# Substitutions in a minibinder against a DUF484 family protein

The target is a DUF484 family protein from Alphaproteobacteria.

Target sequence: MLTKKINKKQVEEFLLRNPDFFCESPKILSKLNFPVETGKKNENVISFKDWMINNLKLQKEEIVSNAKHNYFTQQKIHTAVINILEKKTKKNFFSYLNKELPNFFDLSVVNLISSNQKMCKDFDLIYLKSENLIRIYNSKNFLLMDAYDNKLGIFEEKKIYSNAIFSIDENCISEQVLLFFGSKDNRFITNRAYDLIFFLSKIIEQKLKEI

Starting binder sequence: GTKDEVKKLRRIYDRFWEKALNGDPKDAEKLYRYVVRLLSSESSSNPIIKLVIDHVLSQFRRFIFYLLNGRDFR

The two are predicted to dock like this:
């Protein structure tokens, strides 16, 4: 009979006042168009059903992508463990640790820090006086991760933004030794790498005890 | 030896991820519980193998939590 024009604002106000409208009229959703992500075909809008399917598909794809990244990261970790186990001498083990492992994990440096001058010279480790080692870290079975502080001047020529430090149990090598991981990025500030580095640290500690 | 045991655990880990990525999250949870029972029943005095087993189980649990809740378990 009389034609009343309904504007967008009136529809929006009606739907806000009636939040259960689509619960009471669910079939209307299948006839409505919904926005499409940029880069999809020539369609600017889609049905609600198609919108929900696309949204669920994108969520699944993200979950699968994250899972694949985690899987490949764990494959690298298992490979590193096998390589560590294959080293039969301290010389080969320390060389793998400080010369090969950094590139394998895209790190700037991996090495041990010790107050034993002869061991550091013989195996290309980093020397610090005992008092400076205690100042850096004296807790055991705990991984310290933070932004790099160059106050001790150990790595002046390397670009390190964040680091992880693990104190090796004295029973493994008869003195206080720190295991140091340095990265050019912020991976050690955000704690995202904690589980991986802690595991590697425990494997390296146990290898030192056995070798 | 120990290297062979680590390689065996790696193969179990690979099989878990193959099933988890291609299956329903609830099926992955069932597989996790099965793998937990299998690995817990193995007796090992080797400290490195124990570390690897603990790491594998932790990563399985973290991934299952992520699949069920849509966010990382930290």
């Amino acid at each position: 009979m009389l034609t009343k024009k309904i504007n967008k604002k009136q529809v929006e106000e009606f739907l806000l006042r009636n939040p259960d409208f689509f619960c009471e009229s669910p079939k209307i959703l299948s006839k409505l168009n919904f926005p499409v992500e940029t880069g999809k075909k020539n369609e600017n809008v889609i049905s609600f059903k198609d919108w929900m399917i696309n949204n669920l598909k994108l969520q699944k794809e993200e979950i699968v992508s994250n899972a694949k990244h985690n899987y490949f990261t764990q494959q690298k970790i298992h490979t590193a463990v096998i390589n560590i186990l294959e080293k039969k001498t301290k010389k080969n083990f320390f060389s793998y640790l400080n010369k090969e492992l950094p590139n394998f994990f895209d790190l700037s440096v991996v090495n041990l820090i010790s107050s034993n001058q002869k061991m550091c010279k013989d195996f290309d480790l980093i020397y610090l006086k005992s008092e400076n080692l205690i100042r850096i870290y004296n807790s055991k079975n705990f991984l310290l991760m933070d932004a790099y502080d160059n106050k001790l001047g150990i790595f002046e020529e390397k670009k390190i933004y964040s680091n992880a430090i693990f104190s090796i149990d004295e029973n493994c090598i008869s003195e206080q030794v720190l295991l140091f991981f340095g990265s050019k990025d912020n991976r050690f500030i955000t704690n995202r790498a904690y589980d991986l580095i802690f595991f590697l640290s425990k494997i390296i500690e146990q290898k030192l005890k056995e070798i | 030896g120990t290297k062979d045991e680590v390689k065996k655990l790696r193969r179990i880990y690979d099989r878990f991820w193959e099933k988890a990525l291609n299956g329903d999250p609830k099926d992955a949870e069932k597989l996790y519980r099965y793998v937990v029972r299998l690995l817990s029943s193995e007796s090992s005095s080797n400290p490195i193998i124990k570390l690897v087993i603990d790491h594998v189980l932790s990563q399985f649990r973290r991934f299952i939590f992520y699949l069920l809740n849509g966010r990382d378990f930290r």

Every structure and binding outcome here is a computed prediction, and none comes from an experiment.

Mutant 1. Carrying p.Arg74Asn, the modelled complex appears about as stable as the starting design, which is our best design so far. This is the binder's last residue, and it lies in a loop. Neither arginine nor asparagine keeps a steady contact with the target, so removing the charge presumably has little to act on. We keep the arginine.

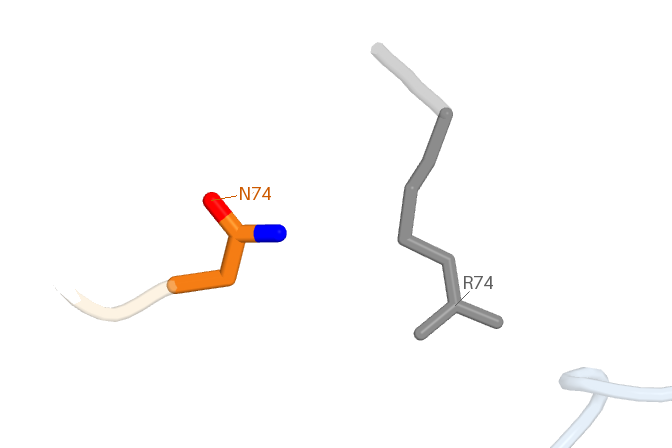
The p.Arg74Asn site, with the old binder laid onto the new pose, the old side chain gray and the new one orange; target residues, blue in the close-ups, are too distant to be drawn here. Here and below, any dashes link polar atoms that lie close in one sampled model; some don't hold up in repeat predictions, and the text doesn't count them.

Mutant 2. When we compare p.Phe63Tyr with the best design so far, the computed effect on binding is flat. In the binder's third helix, phenylalanine rests against the target's Ala67, and tyrosine does the same, with no hydrogen bond to the target from its added hydroxyl. Elsewhere, binder His55 packs against target Gln74 and binder Asp72 hydrogen bonds to target Asn66, without any evident benefit. Phenylalanine stays.

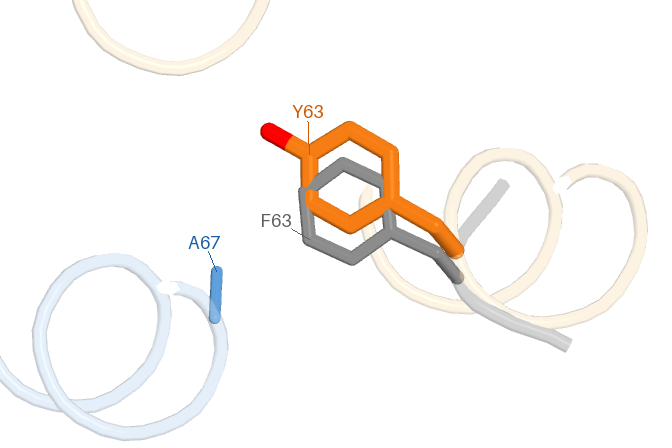
The binder's p.Phe63Tyr substitution beside target Ala67.

Mutant 3. The p.Gln59Met variant is predicted to bind less tightly than the best design so far. The binder's Gln59, also in the third helix, both packs against the target's Gln74 and hydrogen bonds to it. Methionine has a similar reach and preserves the packing, but it has no amide to make that bond. The likely cost is the lost polar pairing, which a new contact between binder Leu21 and target Lys68 does not offset. We keep glutamine.

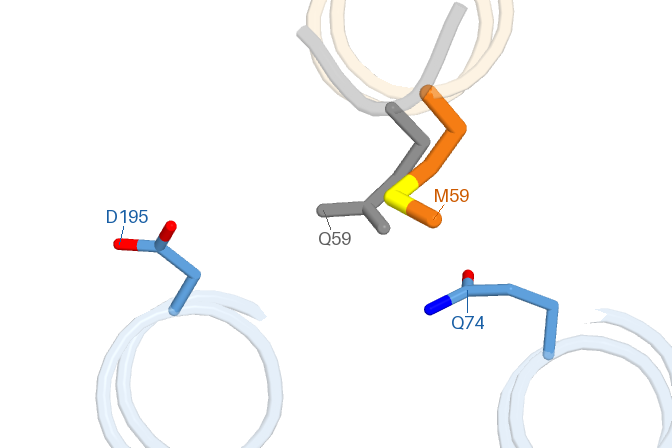
The binder's p.Gln59Met substitution with target Gln74 and Asp195.

Mutant 4. With p.His55Met applied, predicted binding is reduced. One turn earlier in the same helix, the binder's His55 hydrogen bonds to target Gln74 and leans on target Phe199. Methionine retains only the contact with Phe199. Its neighbors suffer too: binder Gln59 lets go of Gln74, and binder Val52 loses Phe199, although binder Asp14 gains a hydrogen bond to target Gln75. We can infer that histidine, with a ring that both packs and hydrogen bonds, helps seat this stretch of helix. It stays.

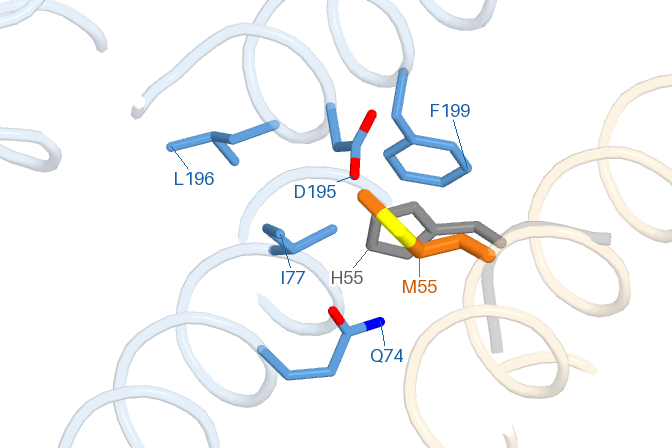
The binder's p.His55Met substitution among target Gln74, Ile77, Asp195, Leu196 and Phe199.

Mutant 5. With p.Lys7Glu, the binder is expected to bind about as tightly as the best design so far. Position 7, in the first helix, lies against the target's Ile82 whether it holds lysine or glutamate. Since reversing the charge makes so little difference, the contact probably relies on the hydrocarbon stem that both side chains share. We stay with lysine.

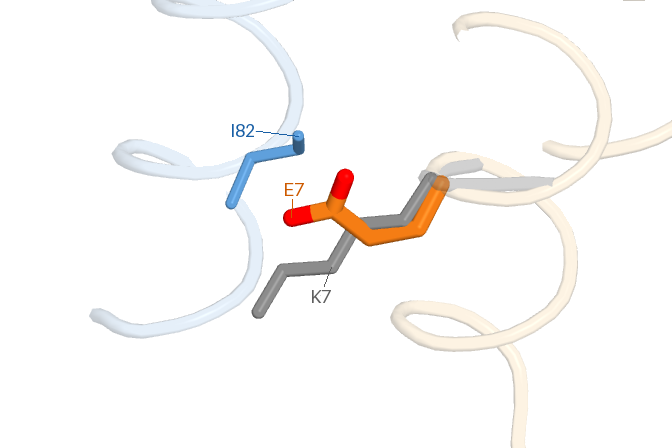
The binder's p.Lys7Glu substitution next to target Ile82.

Mutant 6. The complex carrying p.Leu67Ile is computed to be about as stable as the best design so far. This substitution moves the branch point of a hydrophobic side chain late in the binder's third helix. Neither isomer touches the target consistently, which fits the unchanged outcome, and leucine remains.

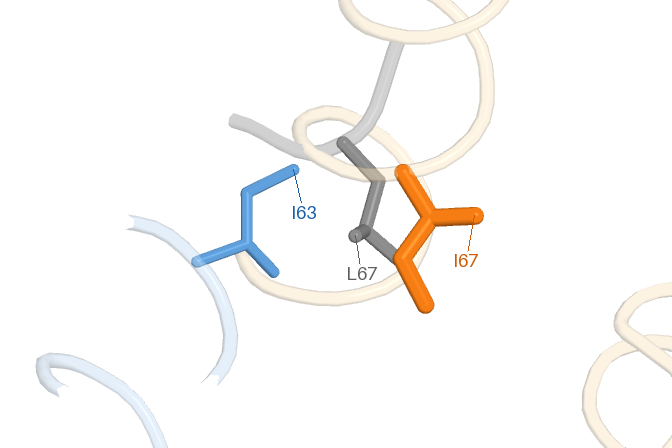
The binder's p.Leu67Ile substitution, with target Ile63 nearby.

Mutant 7. For p.Val52Ile, the prediction shows essentially no change in binding against the best design so far. The binder's Val52 packs from the third helix onto target Phe199, and the slightly larger isoleucine meets the same ring. Binder His55 picks up packing against target Gln74, while binder Val6 slips off target Val81. There seems to be room for the extra carbon but no reward for it, so we keep valine.

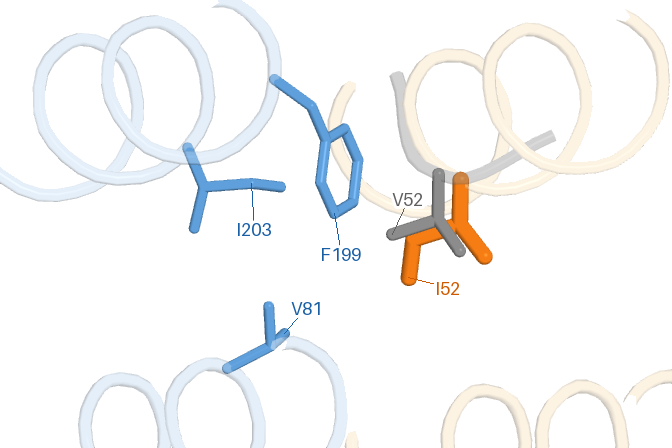
The binder's p.Val52Ile substitution with target Val81, Phe199 and Ile203.

Mutant 8. Taken alone, p.Lys3Leu is predicted to make the binder hold the target more tightly than the best design so far. Near the start of the binder's first helix, Lys3 packs against target Ile82 and Glu86 and forms a salt bridge with the glutamate. Leucine gives up the salt bridge, touches both residues still, and reaches target Leu85 as well.

Around it, binder Thr2 loses target Leu85 and binder Val6 loses target Val81 and Ile82, while farther off binder Leu21 meets target Lys68. A plausible reading is that covering this hydrophobic patch with leucine is worth more than an ion pair that must compete with water. We carry Leu3 forward.

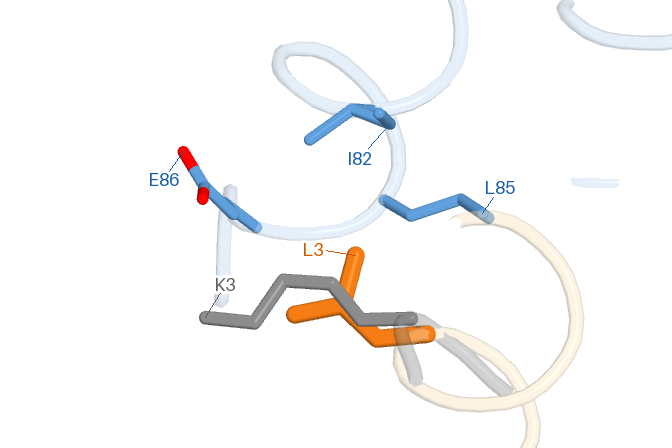
The binder's p.Lys3Leu substitution against target Ile82, Leu85 and Glu86.

Mutant 9. Once p.Pro47Lys is applied to the best design so far, modelled binding is enhanced. Position 47 sits at the start of the binder's third helix, and proline and lysine both pack against target Gln206. Elsewhere, binder Tyr13 gains a contact with target His78, and binder Leu21 loses its contact with target Lys68.

These contacts do not clearly explain the gain. Lysine may suit the nearby negative charge of target Glu210, or removing proline may free the backbone, but both ideas are conjecture and no salt bridge appears. Lys47 joins Leu3 in the best design so far.

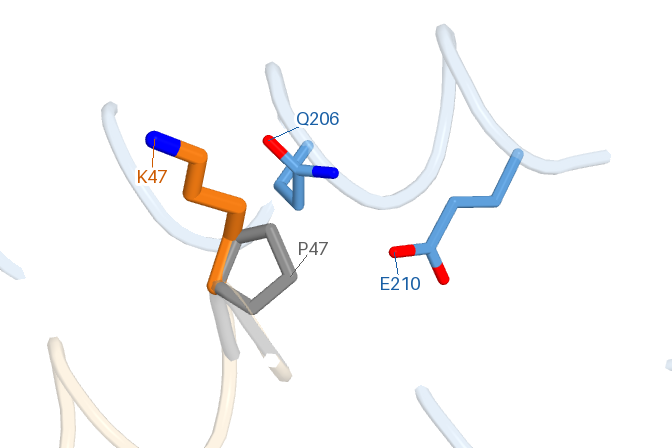
The binder's p.Pro47Lys substitution near target Gln206 and Glu210.

Mutant 10. With p.Tyr66His, the binder is expected to hold on about as tightly as the best design so far. In that design, Tyr66, toward the end of the binder's third helix, packs against target Ile63 and Asn66 and hydrogen bonds to the asparagine. Histidine leaves Asn66, stays against Ile63 and hydrogen bonds to its backbone instead. Binder Tyr13 also gains packing on target Tyr71. It looks like an even exchange, and we keep tyrosine.

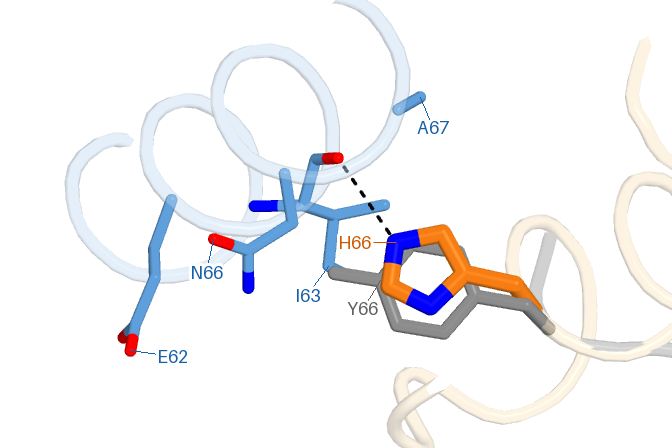
The binder's p.Tyr66His substitution with target Glu62, Ile63, Asn66 and Ala67.

Mutant 11. We return to p.Phe63Tyr, now alongside Leu3 and Lys47, and the modelled complex appears less stable than the best design so far. Either ring still rests on target Ala67. This time, however, binder Tyr66 loses its packing on target Ile63 and Asn66, along with its hydrogen bond to Asn66. New contacts from binder Tyr13 to target Tyr71 and from binder Leu21 to target Lys68 do not compensate.

The hydroxyl finds no bonding partner on the target in either design, and here it may unsettle the end of the helix. A substitution that is neutral in one setting can therefore be costly in another. Phe63 stays.

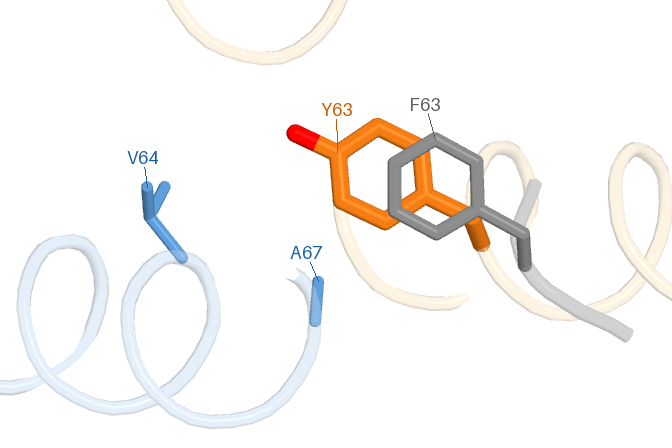
The binder's p.Phe63Tyr substitution beside target Val64 and Ala67.

Mutant 12. Setting p.Tyr13Phe against the best design so far gives a computed outcome that is level for binding. In the binder's first helix, Tyr13 packs against target Gln74 and His78. Phenylalanine keeps Gln74 and trades His78 for target Tyr71, while binder Trp17 adds a contact with target Asn70. The tyrosine hydroxyl makes no hydrogen bond to the target in this design, so the ring probably does most of the work. We retain tyrosine.

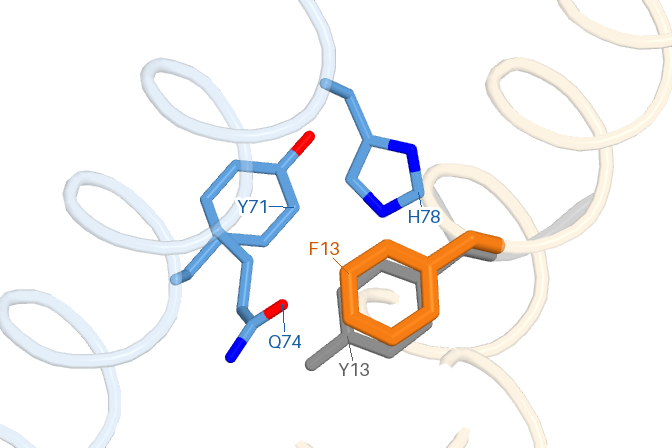
The binder's p.Tyr13Phe substitution among target Tyr71, Gln74 and His78.

Mutant 13. The p.Tyr66Met variant may well bind about as tightly as the best design so far, according to the prediction. Methionine gives up tyrosine's hydrogen bond to target Asn66 and its contact with target Ile63, and lies against target Asn66 and Ala67. Binder Tyr13 again picks up target Tyr71. Together with the histidine mutant, this suggests that binder position 66 needs neither a ring nor a particular hydrogen bond. Tyrosine stays.

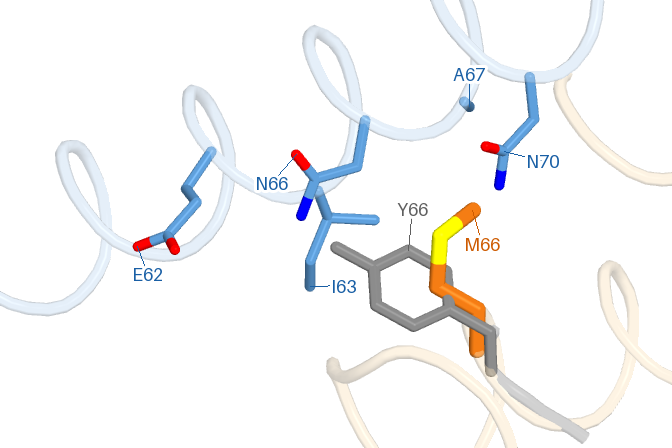
The binder's p.Tyr66Met substitution with target Glu62, Ile63, Asn66, Ala67 and Asn70.

Mutant 14. With p.Arg10Phe in place, predicted binding is strengthened relative to the best design so far. From the middle of the binder's first helix, Arg10 hydrogen bonds to target Gln75 and Thr79 and packs against target His78. Phenylalanine gives up those bonds, keeps His78, and settles against target Val81, Ile82 and Phe199. The likely advantage is that its ring covers a hydrophobic surface that arginine leaves largely unused.

The neighboring contacts rearrange as well. Binder Tyr13 packs on target Tyr71 and now hydrogen bonds to target Gln74, and binder His55 switches its hydrogen bond from Gln74 to target His78. Binder Gln59 stops packing on Gln74, and binder Tyr66 stops packing on target Asn66. We carry Phe10 forward with Leu3 and Lys47.

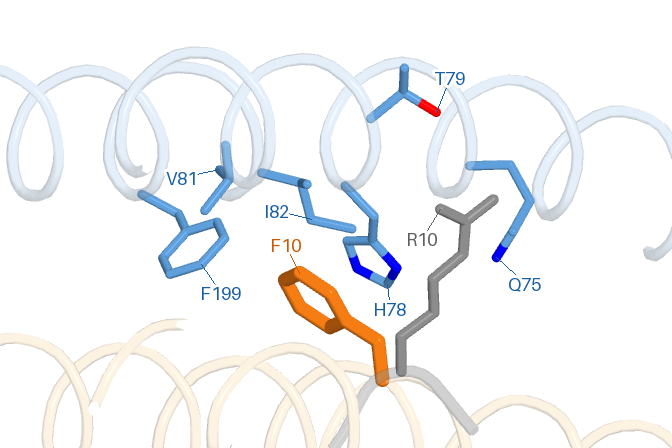
The binder's p.Arg10Phe substitution among target Gln75, His78, Thr79, Val81, Ile82 and Phe199.

Mutant 15. With p.Trp17Phe, we expect binding about as tight as in the best design so far. Farther along the binder's first helix, Trp17 spreads over target Ala67, Lys68 and Tyr71. The smaller phenylalanine loses Lys68 but holds the others. Meanwhile, binder Tyr66 regains packing on target Asn66, and binder Tyr13 loses target His78. A single ring seems sufficient here but offers no advantage, so tryptophan remains.

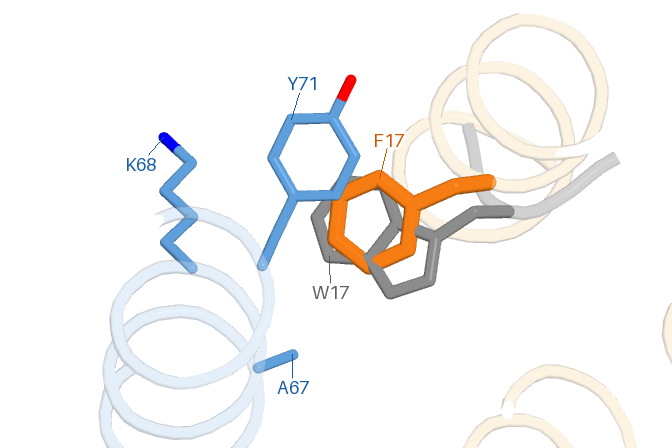
The binder's p.Trp17Phe substitution against target Ala67, Lys68 and Tyr71.

The best design overall is mutant 14, which combines p.Lys3Leu, p.Arg10Phe and p.Pro47Lys. It is predicted to bind far better than the starting design, and its interface is modelled with confidence.

Final binder sequence: GTLDEVKKLFRIYDRFWEKALNGDPKDAEKLYRYVVRLLSSESSSNKIIKLVIDHVLSQFRRFIFYLLNGRDFR

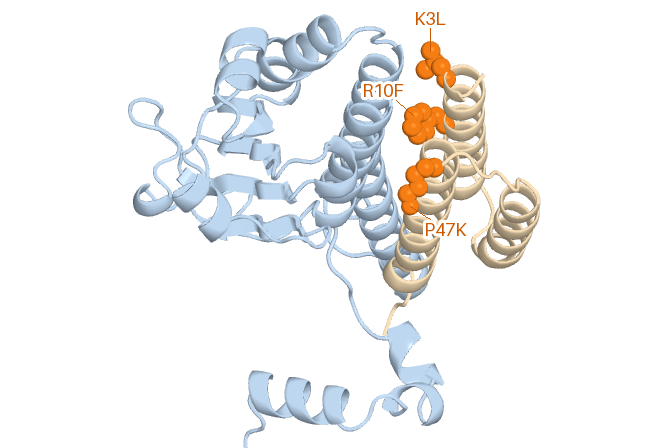
The whole final complex, with the target pale blue, the binder pale orange and the side chains that differ from the start shown as orange spheres.

So what does this target want from a binder? The predictions favor a pair of helices with hydrophobic side chains over the target's Val81, Ile82, Leu85, Phe199 and Ile203. Leucine at binder position 3 and phenylalanine at position 10 are preferred there, even at the price of a salt bridge or hydrogen bonds. Binder Val6, Ile48, Leu51 and Val52 complete that surface. Aromatic rings at binder positions 13 and 17 cover the region around target Tyr71, with some freedom in which ring is used, and lysine is favored over proline at position 47.

Around target Gln74 and His78, the predictions favor side chains that can hydrogen bond, namely the binder's His55 and Gln59. The final model also pairs binder Asp14 with target Tyr71 and Gln75, and binder Arg62 with target Asp195, though neither binder position is varied here. Binder positions 7, 52, 66, 67 and 74 accept the substitutions tried without gain. What the predictions disfavor is methionine at binder position 55 or 59 and, in the design carrying Leu3 and Lys47, tyrosine at position 63.